Substitutions at the interface between an antibody Fv and a Methanotrichaceae thioredoxin

The target was thioredoxin from Methanotrichaceae: MRSQDERAAFPEVVLTEFYTEACGFCREEAMILEELAEVFARKVEFRRIDAQVEGRLAEEQVVFNVPTLILERDGELVERFNGFVAGERLERAIRDALR

The starting antibody Fv was: VH: EVKLEESGGGLVQPGGSMKLSCAASGFKFKAYDMDWVRQSPEKGLEWVAEISRSSNDGAIHYAESVKGRFTVSRDDSKSSVYLQMNSLRAEDTGIYYCSGIQLYYWGQGTLVTVSA VL: QVVLTQSPGIMSASPGEKVTITCSASSSLYNIYWFQQKPGTSPKLWIYSTSMLLSGVPARFRGSGSGTSYSLTISRMEAEDAATYYCQQNENFPFTFGGGTKLEIK

Folding the sequences together gives this model.
């Protein structure tokens, strides 16, 4: 049985960004995600996946544009963002997913 | 298996109206933007319109050549997207494709012929 | 809107020949997408984000370019590569396609 602290470290909400090294908008998005990770620490897991390195995973998620952000709750798709996303929009979507 | 199936095409007179439908299955339709793309021998492929996923307030964009004449809409409960075409012109003749998931999935197309 | 100009409009190539198709953009882009279409079928996404091959696309295909200049290259032409190729941009509304390049086998 996991401790209370370990259960608190596995958030229900996950935001995944698919990026590539050559993507200028992805670098801008990464800065936004760093800020949101501070805001939502312990509540949201933020993941970044290099679509060139993980090409099969990107294709399985039908990721053919970068950046692509996938917001999930309890493993279920909540929202998918194709292209650069402003921090205010992401924050709103995350807060809605946490309710 | 993802499927997109267009319907509603046919022969119509200039100035007339027609509504195309696209039925989707095999994916979580409401989470994705949907597009209409048309094709003719003279113009090749031409993007027509996009309607965003409903969680993005269903934002809509049109090609300049169809603005004011065409209206795209979606019904998530039926996993369907529609294209209402009004004031049709001869240059609107072509095969109309429904496309989704970043233009990765395409239907087979429905032919629209605008001719007197 | 961003105009994509493909060159050539039509070309033929013998088996084994190197093929290069170009796509020129009227303004700078981050990426170009390539579609393959054979007669009587819907277009297929072939190369995404300029250089990323879809699963099942033969390794003889390559996409490259940046800014306003992009290309699709086939290192060794095969008969099955005969098709029409379209470039596409989806960074700026309205989305636009190039005029297409019809590639025939000799």
């Amino acid at each position: 049985m996991r401790s209370q602290d370990e259960r608190a470290a596995f958030p229900e909400v996950v935001l995944t960004e698919f990026y590539t090294e050559a993507c200028g908008f992805c670098r801008e998005e990464a800065m936004i995600l760093e800020e949101l990770a501070e805001v939502f620490a312990r509540k949201v897991e933020f993941r970044r996946i290099d679509a060139q390195v993980e090409g099969r995973l990107a294709e399985e998620q039908v990721v053919f544009n970068v950046p692509t952000l996938i917001l999930e709750r309890d493993g279920e798709l909540v929202e998918r963002f194709n292209g650069f996303v402003a921090g205010e929009r992401l924050e709103r979507a995350i807060r809605d997913a946490l309710r | 298996e993802v499927k997109l199936e267009e319907s509603g095409g046919g022969l119509v007179q200039p100035g007339g109206s027609m509504k195309l439908s696209c039925a989707a299955s095999g994916f979580k339709f409401k989470a994705y933007d949907m597009d209409w793309v048309r094709q003719s021998p003279e113009k090749g492929l031409e993007w027509v319109a996009e309607i965003s996923r409903s969680s993005n307030d269903g934002a809509i964009h049109y090609a300049e050549s169809v603005k004011g004449r065409f209206t795209v809409s979606r019904d998530d409960s039926k996993s369907s997207v529609y294209l209402q075409m009004n004031s049709l012109r001869a240059e609107d003749t072509g095969i109309y494709y429904c496309s989704g998931i970043q233009l990765y999935y395409w239907g087979q197309g429905t032919l629209v012929t605008v001719s007197a | 809107q961003v105009v994509l100009t493909q060159s050539p409009g039509i070309m033929s190539a013998s088996p084994g020949e190197k093929v290069t198709i170009t796509c020129s953009a009227s303004s700078s882009l981050y990426n170009i997408y390539w579609f393959q279409q054979k007669p009587g079928t819907s277009p297929k996404l072939w190369i995404y984000s300029t250089s990323m091959l879809l699963s099942g696309v033969p390794a003889r295909f390559r996409g490259s370019g940046s800014g306003t200049s992009y290309s699709l290259t086939i290192s060794r032409m095969e008969a099955e590569d005969a098709a029409t190729y379209y470039c596409q941009q989806n960074e700026n509304f309205p989305f636009t396609f190039g005029g297409g390049t019809k590639l025939e086998i000799k």

Residues are numbered sequentially along each chain rather than by an antibody scheme. Initially, the heavy chain met a target strand running through Leu77 to Asn82, and helical Arg89. The light chain gathered around target loop residues Phe64 and Asn65 and also reached Phe25, Gln52 and Glu59. All structures and binding changes were computed, not measured.

The first variant carried light-chain Ser55→Asn in CDR-L2, where the serine backbone hydrogen-bonded to target Glu59. For binding, the substitution was predicted to be detrimental. No reliable pose emerged, although a larger side chain may have fitted poorly here.

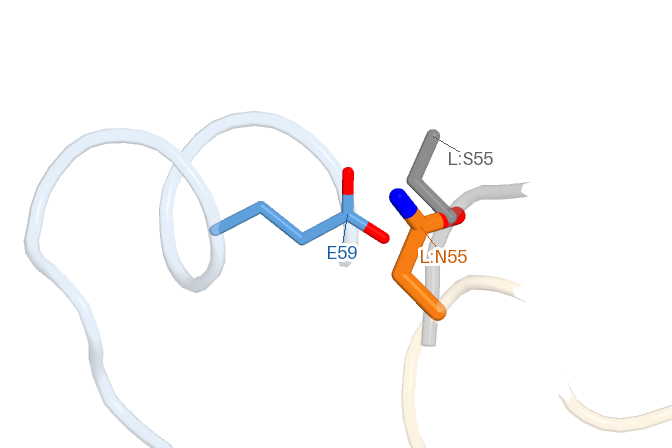
Light-chain Ser55→Asn beside target Glu59, with the old side chain gray, the new one orange and target residues blue. Throughout, dashed lines are the polar contacts of just the one model drawn; some don't hold up in repeat predictions, and the text doesn't count them.

Heavy-chain Asn56→Tyr changed a CDR-H2 residue that only grazed target Glu79 and Arg89. The variant performed worse in the model than the current lead, still the starting design. Its placement was uncertain, so contacts offered no explanation.

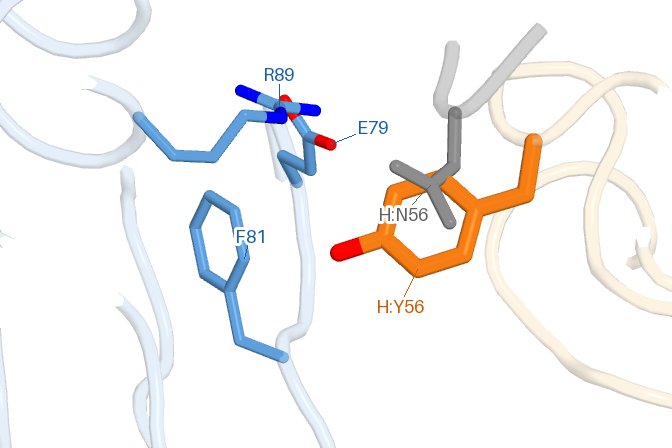
Heavy-chain Asn56→Tyr with target Glu79, Phe81 and Arg89.

Light-chain Leu54→Phe enlarged a CDR-L2 residue resting against target Phe64. Predicted binding diminished. No dependable structure resulted, but the rigid ring may have crowded the side chains surrounding Phe64.

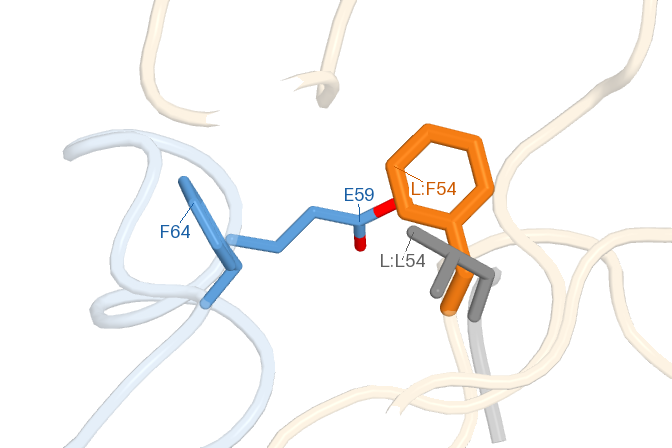
Light-chain Leu54→Phe with target Glu59 and Phe64.

Heavy-chain Arg53→Tyr was paired with light-chain Tyr48→Phe. The CDR-H2 arginine formed a salt bridge with target Glu79 and a hydrogen bond to the Arg80 backbone, while the framework tyrosine lay against target Phe64. When both were introduced, modelled binding weakened. The pose was unresolved, and neither substitution could be blamed alone.

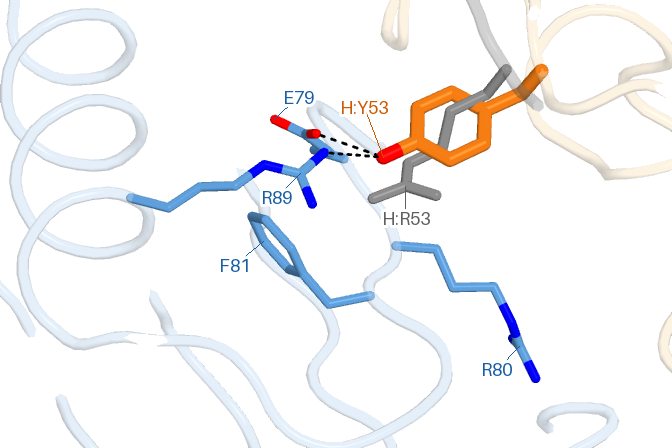
Heavy-chain Arg53→Tyr with target Glu79, Arg80, Phe81 and Arg89.

Light-chain Tyr30→Leu and Tyr33→Leu replaced two CDR-L1 rings, the first touching target Phe25, the second hydrogen-bonding to target Asn65 and the Phe64 backbone. Compared with the current lead, this variant showed a predicted loss of affinity. It could not be placed confidently, though leucine's lack of a hydroxyl for those bonds may have contributed.

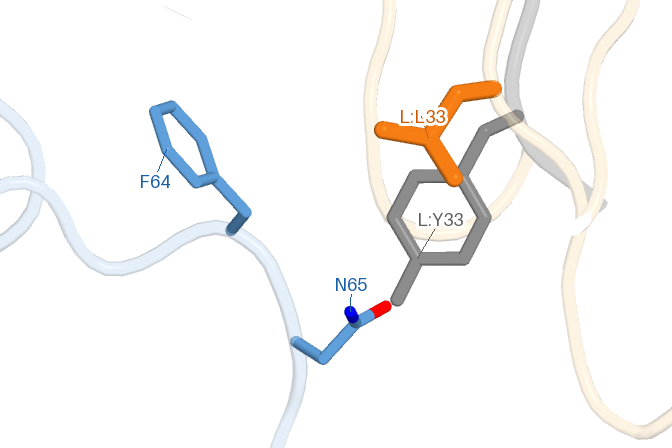
Light-chain Tyr33→Leu with target Phe64 and Asn65.

Heavy-chain Lys28→Arg in CDR-H1 and Ile101→Met in CDR-H3 altered residues touching target Leu77 and Val62, respectively. If tested, the pair would be expected to fall behind the current lead. Both substitutions broadly conserved chemistry, and without a trustworthy pose the loss went unexplained.

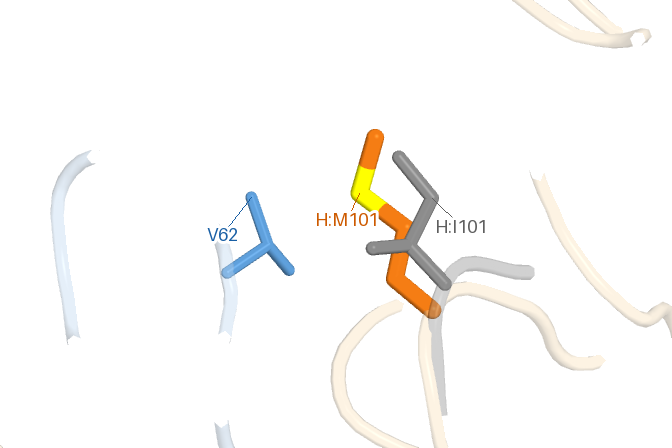
Heavy-chain Ile101→Met with target Val62.

Heavy-chain Asn56→Ala, at the fringe of target Glu79 and Arg89, accompanied light-chain Tyr48→Arg, where the tyrosine contacted target Phe64. The combination was computed to be detrimental to binding. No clear pose formed. A charge beside the phenyl ring may have been costly, but its effect was not isolated.

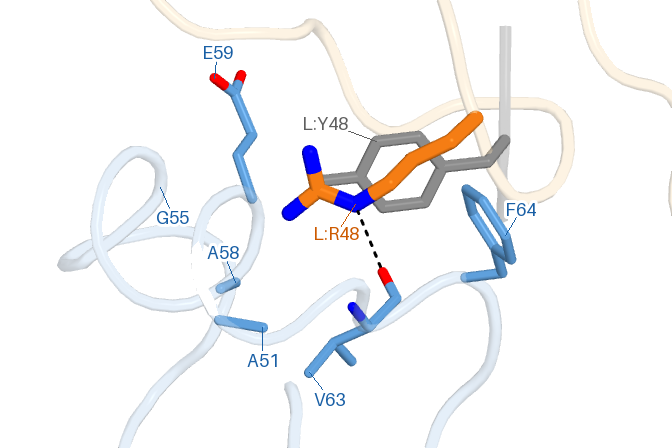
Light-chain Tyr48→Arg with target residues including Glu59, Val63 and Phe64.

Heavy-chain Arg53→Asn removed the arginine that bonded to target Glu79 and the Arg80 backbone while lying near the like charge of Arg89. This variant was predicted to perform better than the starting design and became the current lead. Asn53 gave up the salt bridge but kept the backbone bond. Heavy-chain Asp33 gained a hydrogen bond to target Asn82, and heavy-chain Ser55 bonded to the target Arg80 backbone and touched Phe81. Packing was lost between heavy-chain Ala31 and target Leu77, heavy-chain Gln102 and target Asn82, and light-chain Tyr30 and target Phe25. A compact, neutral amide probably relieved repulsion and let the loop settle against the strand, as bulky tyrosine may not have done.

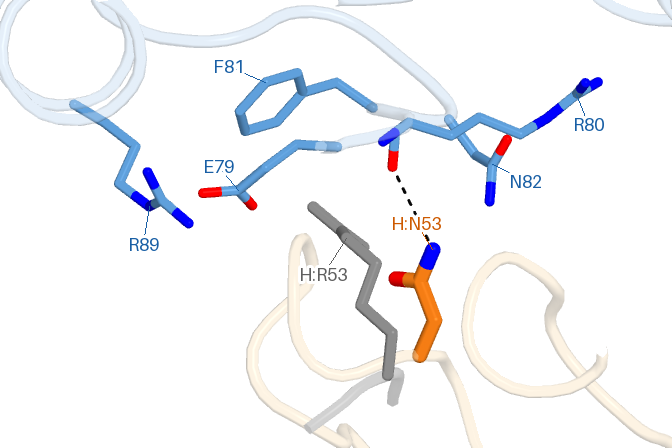
Heavy-chain Arg53→Asn with target Glu79 through Asn82 and Arg89.

Light-chain Ser55→His replaced a serine that now hydrogen-bonded to target Glu59 through both backbone and side chain. Computed binding diminished. Histidine made neither bond and scarcely reached the glutamate, suggesting, as asparagine had, that this position needed something small.

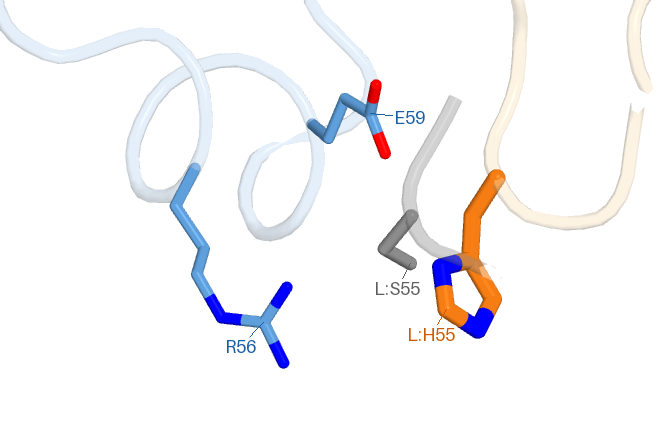
Light-chain Ser55→His with target Arg56 and Glu59.

Light-chain Tyr30→Asp changed a residue that no longer had a stable target contact. Introduced into the current lead, it improved predicted binding and was carried forward. Asp30 lay against target Ala22 and Cys23 and hydrogen-bonded to the Gly24 backbone. Light-chain Asn90 also gained a hydrogen bond to target Asn65, and heavy-chain Ser55 packed against target Glu79. The carboxylate probably suited the start of a helix, where backbone NH groups are often free to donate bonds.

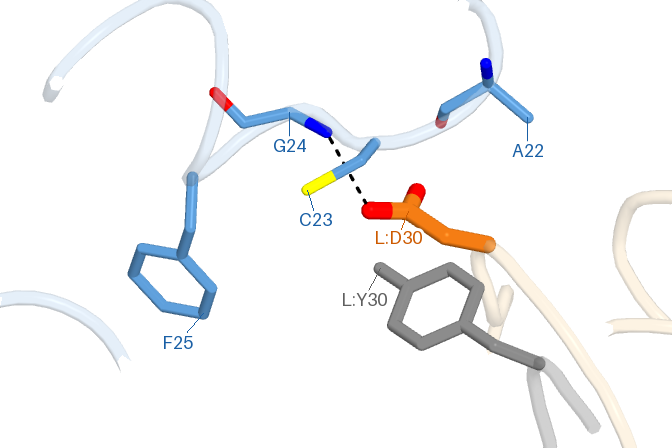
Light-chain Tyr30→Asp with target Ala22, Cys23, Gly24 and Phe25.

Heavy-chain Ile101→Thr and light-chain Tyr48→Met altered residues contacting target Val62 and Phe64, respectively. The variant showed a modelled gain in affinity over the current lead, and both substitutions were retained. Each new residue kept its predecessor's partner. Heavy-chain Tyr32 and Gln102 gained packing with target Val62 and Phe64, respectively, and light-chain Ser51 hydrogen-bonded to target Gln52. Slimmer side chains may have let the target loop sit deeper, though their separate contributions were unknown.

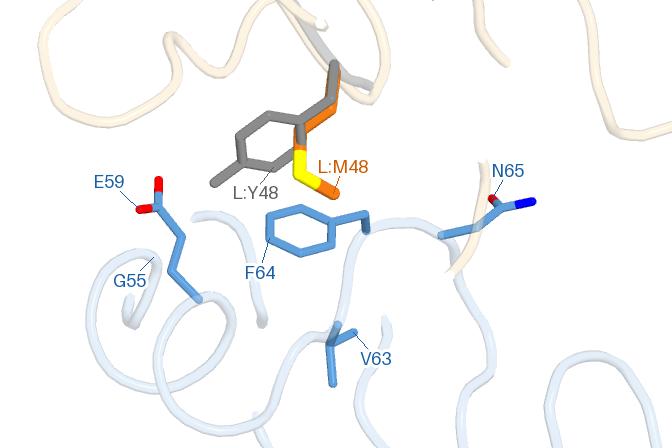
Light-chain Tyr48→Met with target Gly55, Glu59, Val63, Phe64 and Asn65.

Heavy-chain Tyr104→Pro removed a CDR-H3 ring adjoining target Phe64. The variant was expected to come out far behind the current lead. Proline still touched Phe64, and some contacts appeared elsewhere, but heavy-chain Ser55, Asn56 and Asp57 lost their respective interactions with the target Arg80 backbone, Phe81 and Arg89. Proline may have reshaped CDR-H3 and shifted CDR-H2 on the target.

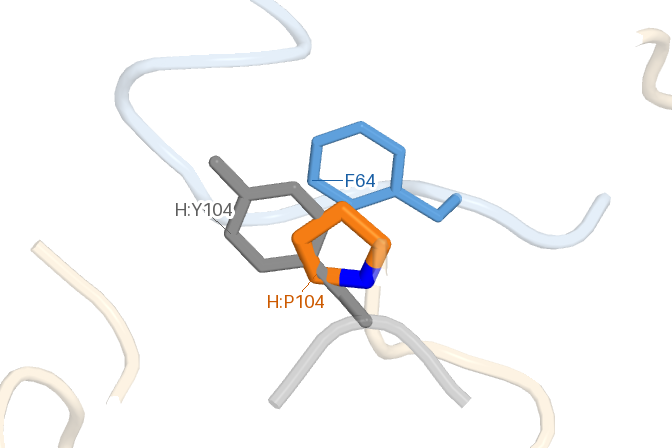
Heavy-chain Tyr104→Pro with target Phe64.

Heavy-chain Tyr104→Pro, beside target Phe64, was then combined with light-chain Ser51→Asn, at a CDR-L2 serine hydrogen-bonded to target Gln52. The pair was predicted to be strongly detrimental. Asn51 preserved that bond, but heavy-chain Asn56 again lost packing and Asp57 its salt bridge to target Arg89. Given its effect alone, proline was the likely cause.

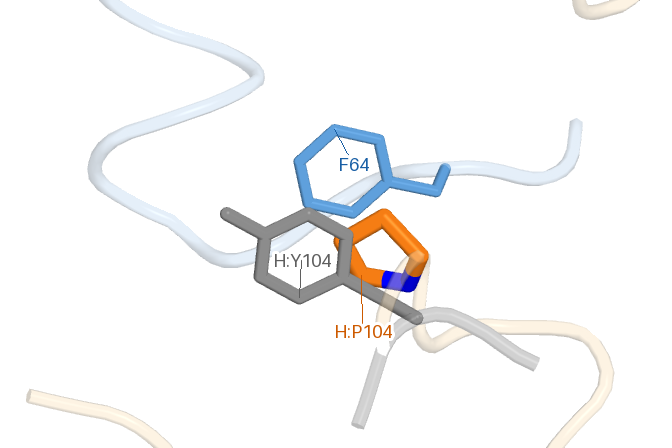
Heavy-chain Tyr104→Pro in the paired variant, with target Phe64.

Heavy-chain Tyr32→Val came with light-chain Asp30→Asn. The CDR-H1 tyrosine touched target Val62 and Arg80, and the aspartate engaged target Ala22 through Gly24. In the model, the variant performed far worse than the current lead. With no credible pose, loss of the ring could not be separated from loss of the charge.

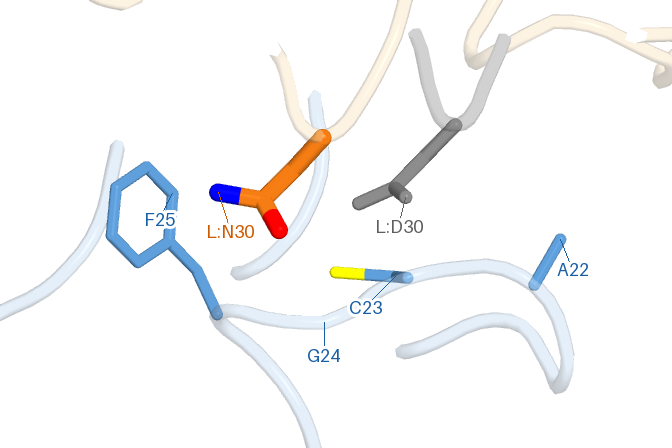
Light-chain Asp30→Asn with target Ala22, Cys23, Gly24 and Phe25.

Light-chain Asp30→Glu lengthened the side chain that met target Ala22, Cys23 and Gly24. Predicted binding diminished sharply. Glu30 held no lasting contact, and the interface rearranged, with heavy-chain Ala31 regaining target Leu77 but losing a hydrogen bond to Asn82. Charge alone was apparently insufficient without aspartate's shorter reach.

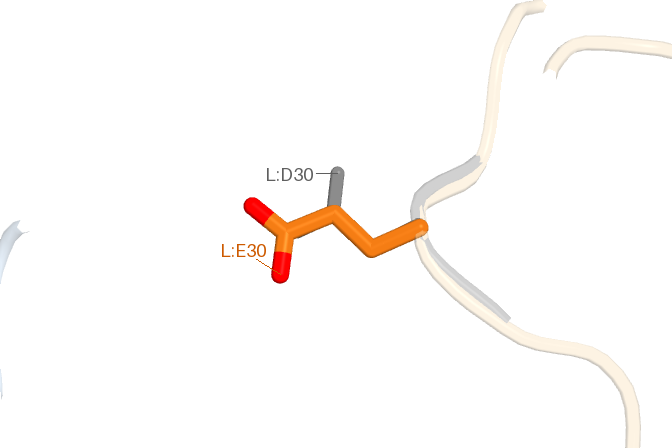
Light-chain Asp30→Glu, with the old binder laid onto the new pose.

Heavy-chain Gln102→Thr was paired with light-chain Ser55→Lys. The CDR-H3 glutamine packed against target Phe64 and Asn65 and hydrogen-bonded to their backbones and to Thr68, while the serine bonded to target Glu59. Introducing both weakened computed binding. Thr102 retained only packing with Asn65, and Lys55 only its backbone bond to Glu59. Heavy-chain Asn56 and light-chain Tyr33 also lost packing. Threonine's short reach and the missing serine hydroxyl could each have contributed.

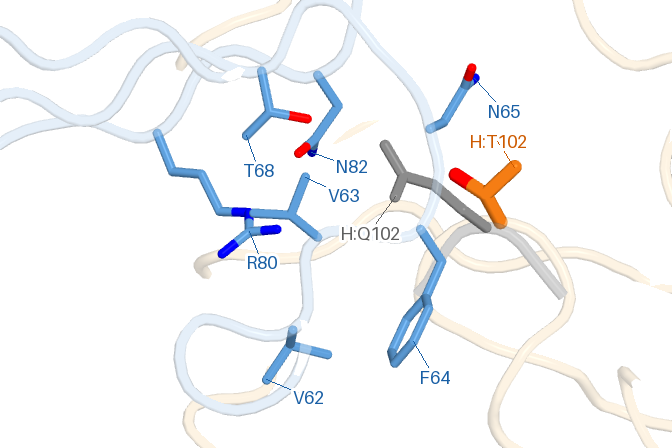
Heavy-chain Gln102→Thr with target residues including Phe64, Asn65 and Thr68.

The best design overall combined heavy-chain Arg53→Asn and Ile101→Thr with light-chain Tyr30→Asp and Tyr48→Met. Its interface was confidently modelled, and its predicted binding was far better than that of the start.

Its sequence was: VH: EVKLEESGGGLVQPGGSMKLSCAASGFKFKAYDMDWVRQSPEKGLEWVAEISNSSNDGAIHYAESVKGRFTVSRDDSKSSVYLQMNSLRAEDTGIYYCSGTQLYYWGQGTLVTVSA VL: QVVLTQSPGIMSASPGEKVTITCSASSSLDNIYWFQQKPGTSPKLWIMSTSMLLSGVPARFRGSGSGTSYSLTISRMEAEDAATYYCQQNENFPFTFGGGTKLEIK

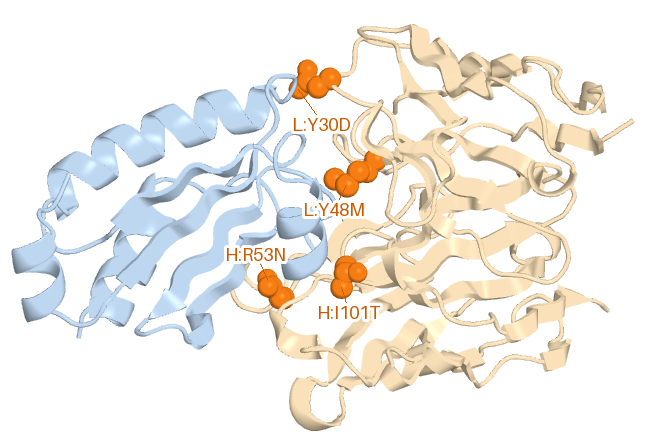
The final complex, with the target pale blue, the binder pale orange and side chains that differ from the start as orange spheres.

For this target, the predictions favored short polar side chains that could bond to the backbone: aspartate at light-chain 30 for target Gly24, and neutral asparagine at heavy-chain 53 for target Arg80. Heavy-chain Asp33, Ser55 and Asn56 extended the hold on that strand, and Asp57 paired with target Arg89. Around target Val62 and Phe64, the preferred surface was uncharged, with heavy-chain Thr101 and light-chain Met48, supported only as a pair, alongside heavy-chain Tyr32 and Tyr104 and light-chain Leu45 and Leu54. Heavy-chain Gln102 and light-chain Tyr33 supplied hydrogen bonds to the same loop, and small light-chain Ser55 suited target Glu59.

The predictions argued most strongly against proline at heavy-chain 104, glutamate at light-chain 30, and the joint loss of heavy-chain Tyr32 and light-chain Asp30. They also disfavored the bulkier residues tried at light-chain 54 and 55 and heavy-chain 56, and suggested keeping positive charge away from target Arg89.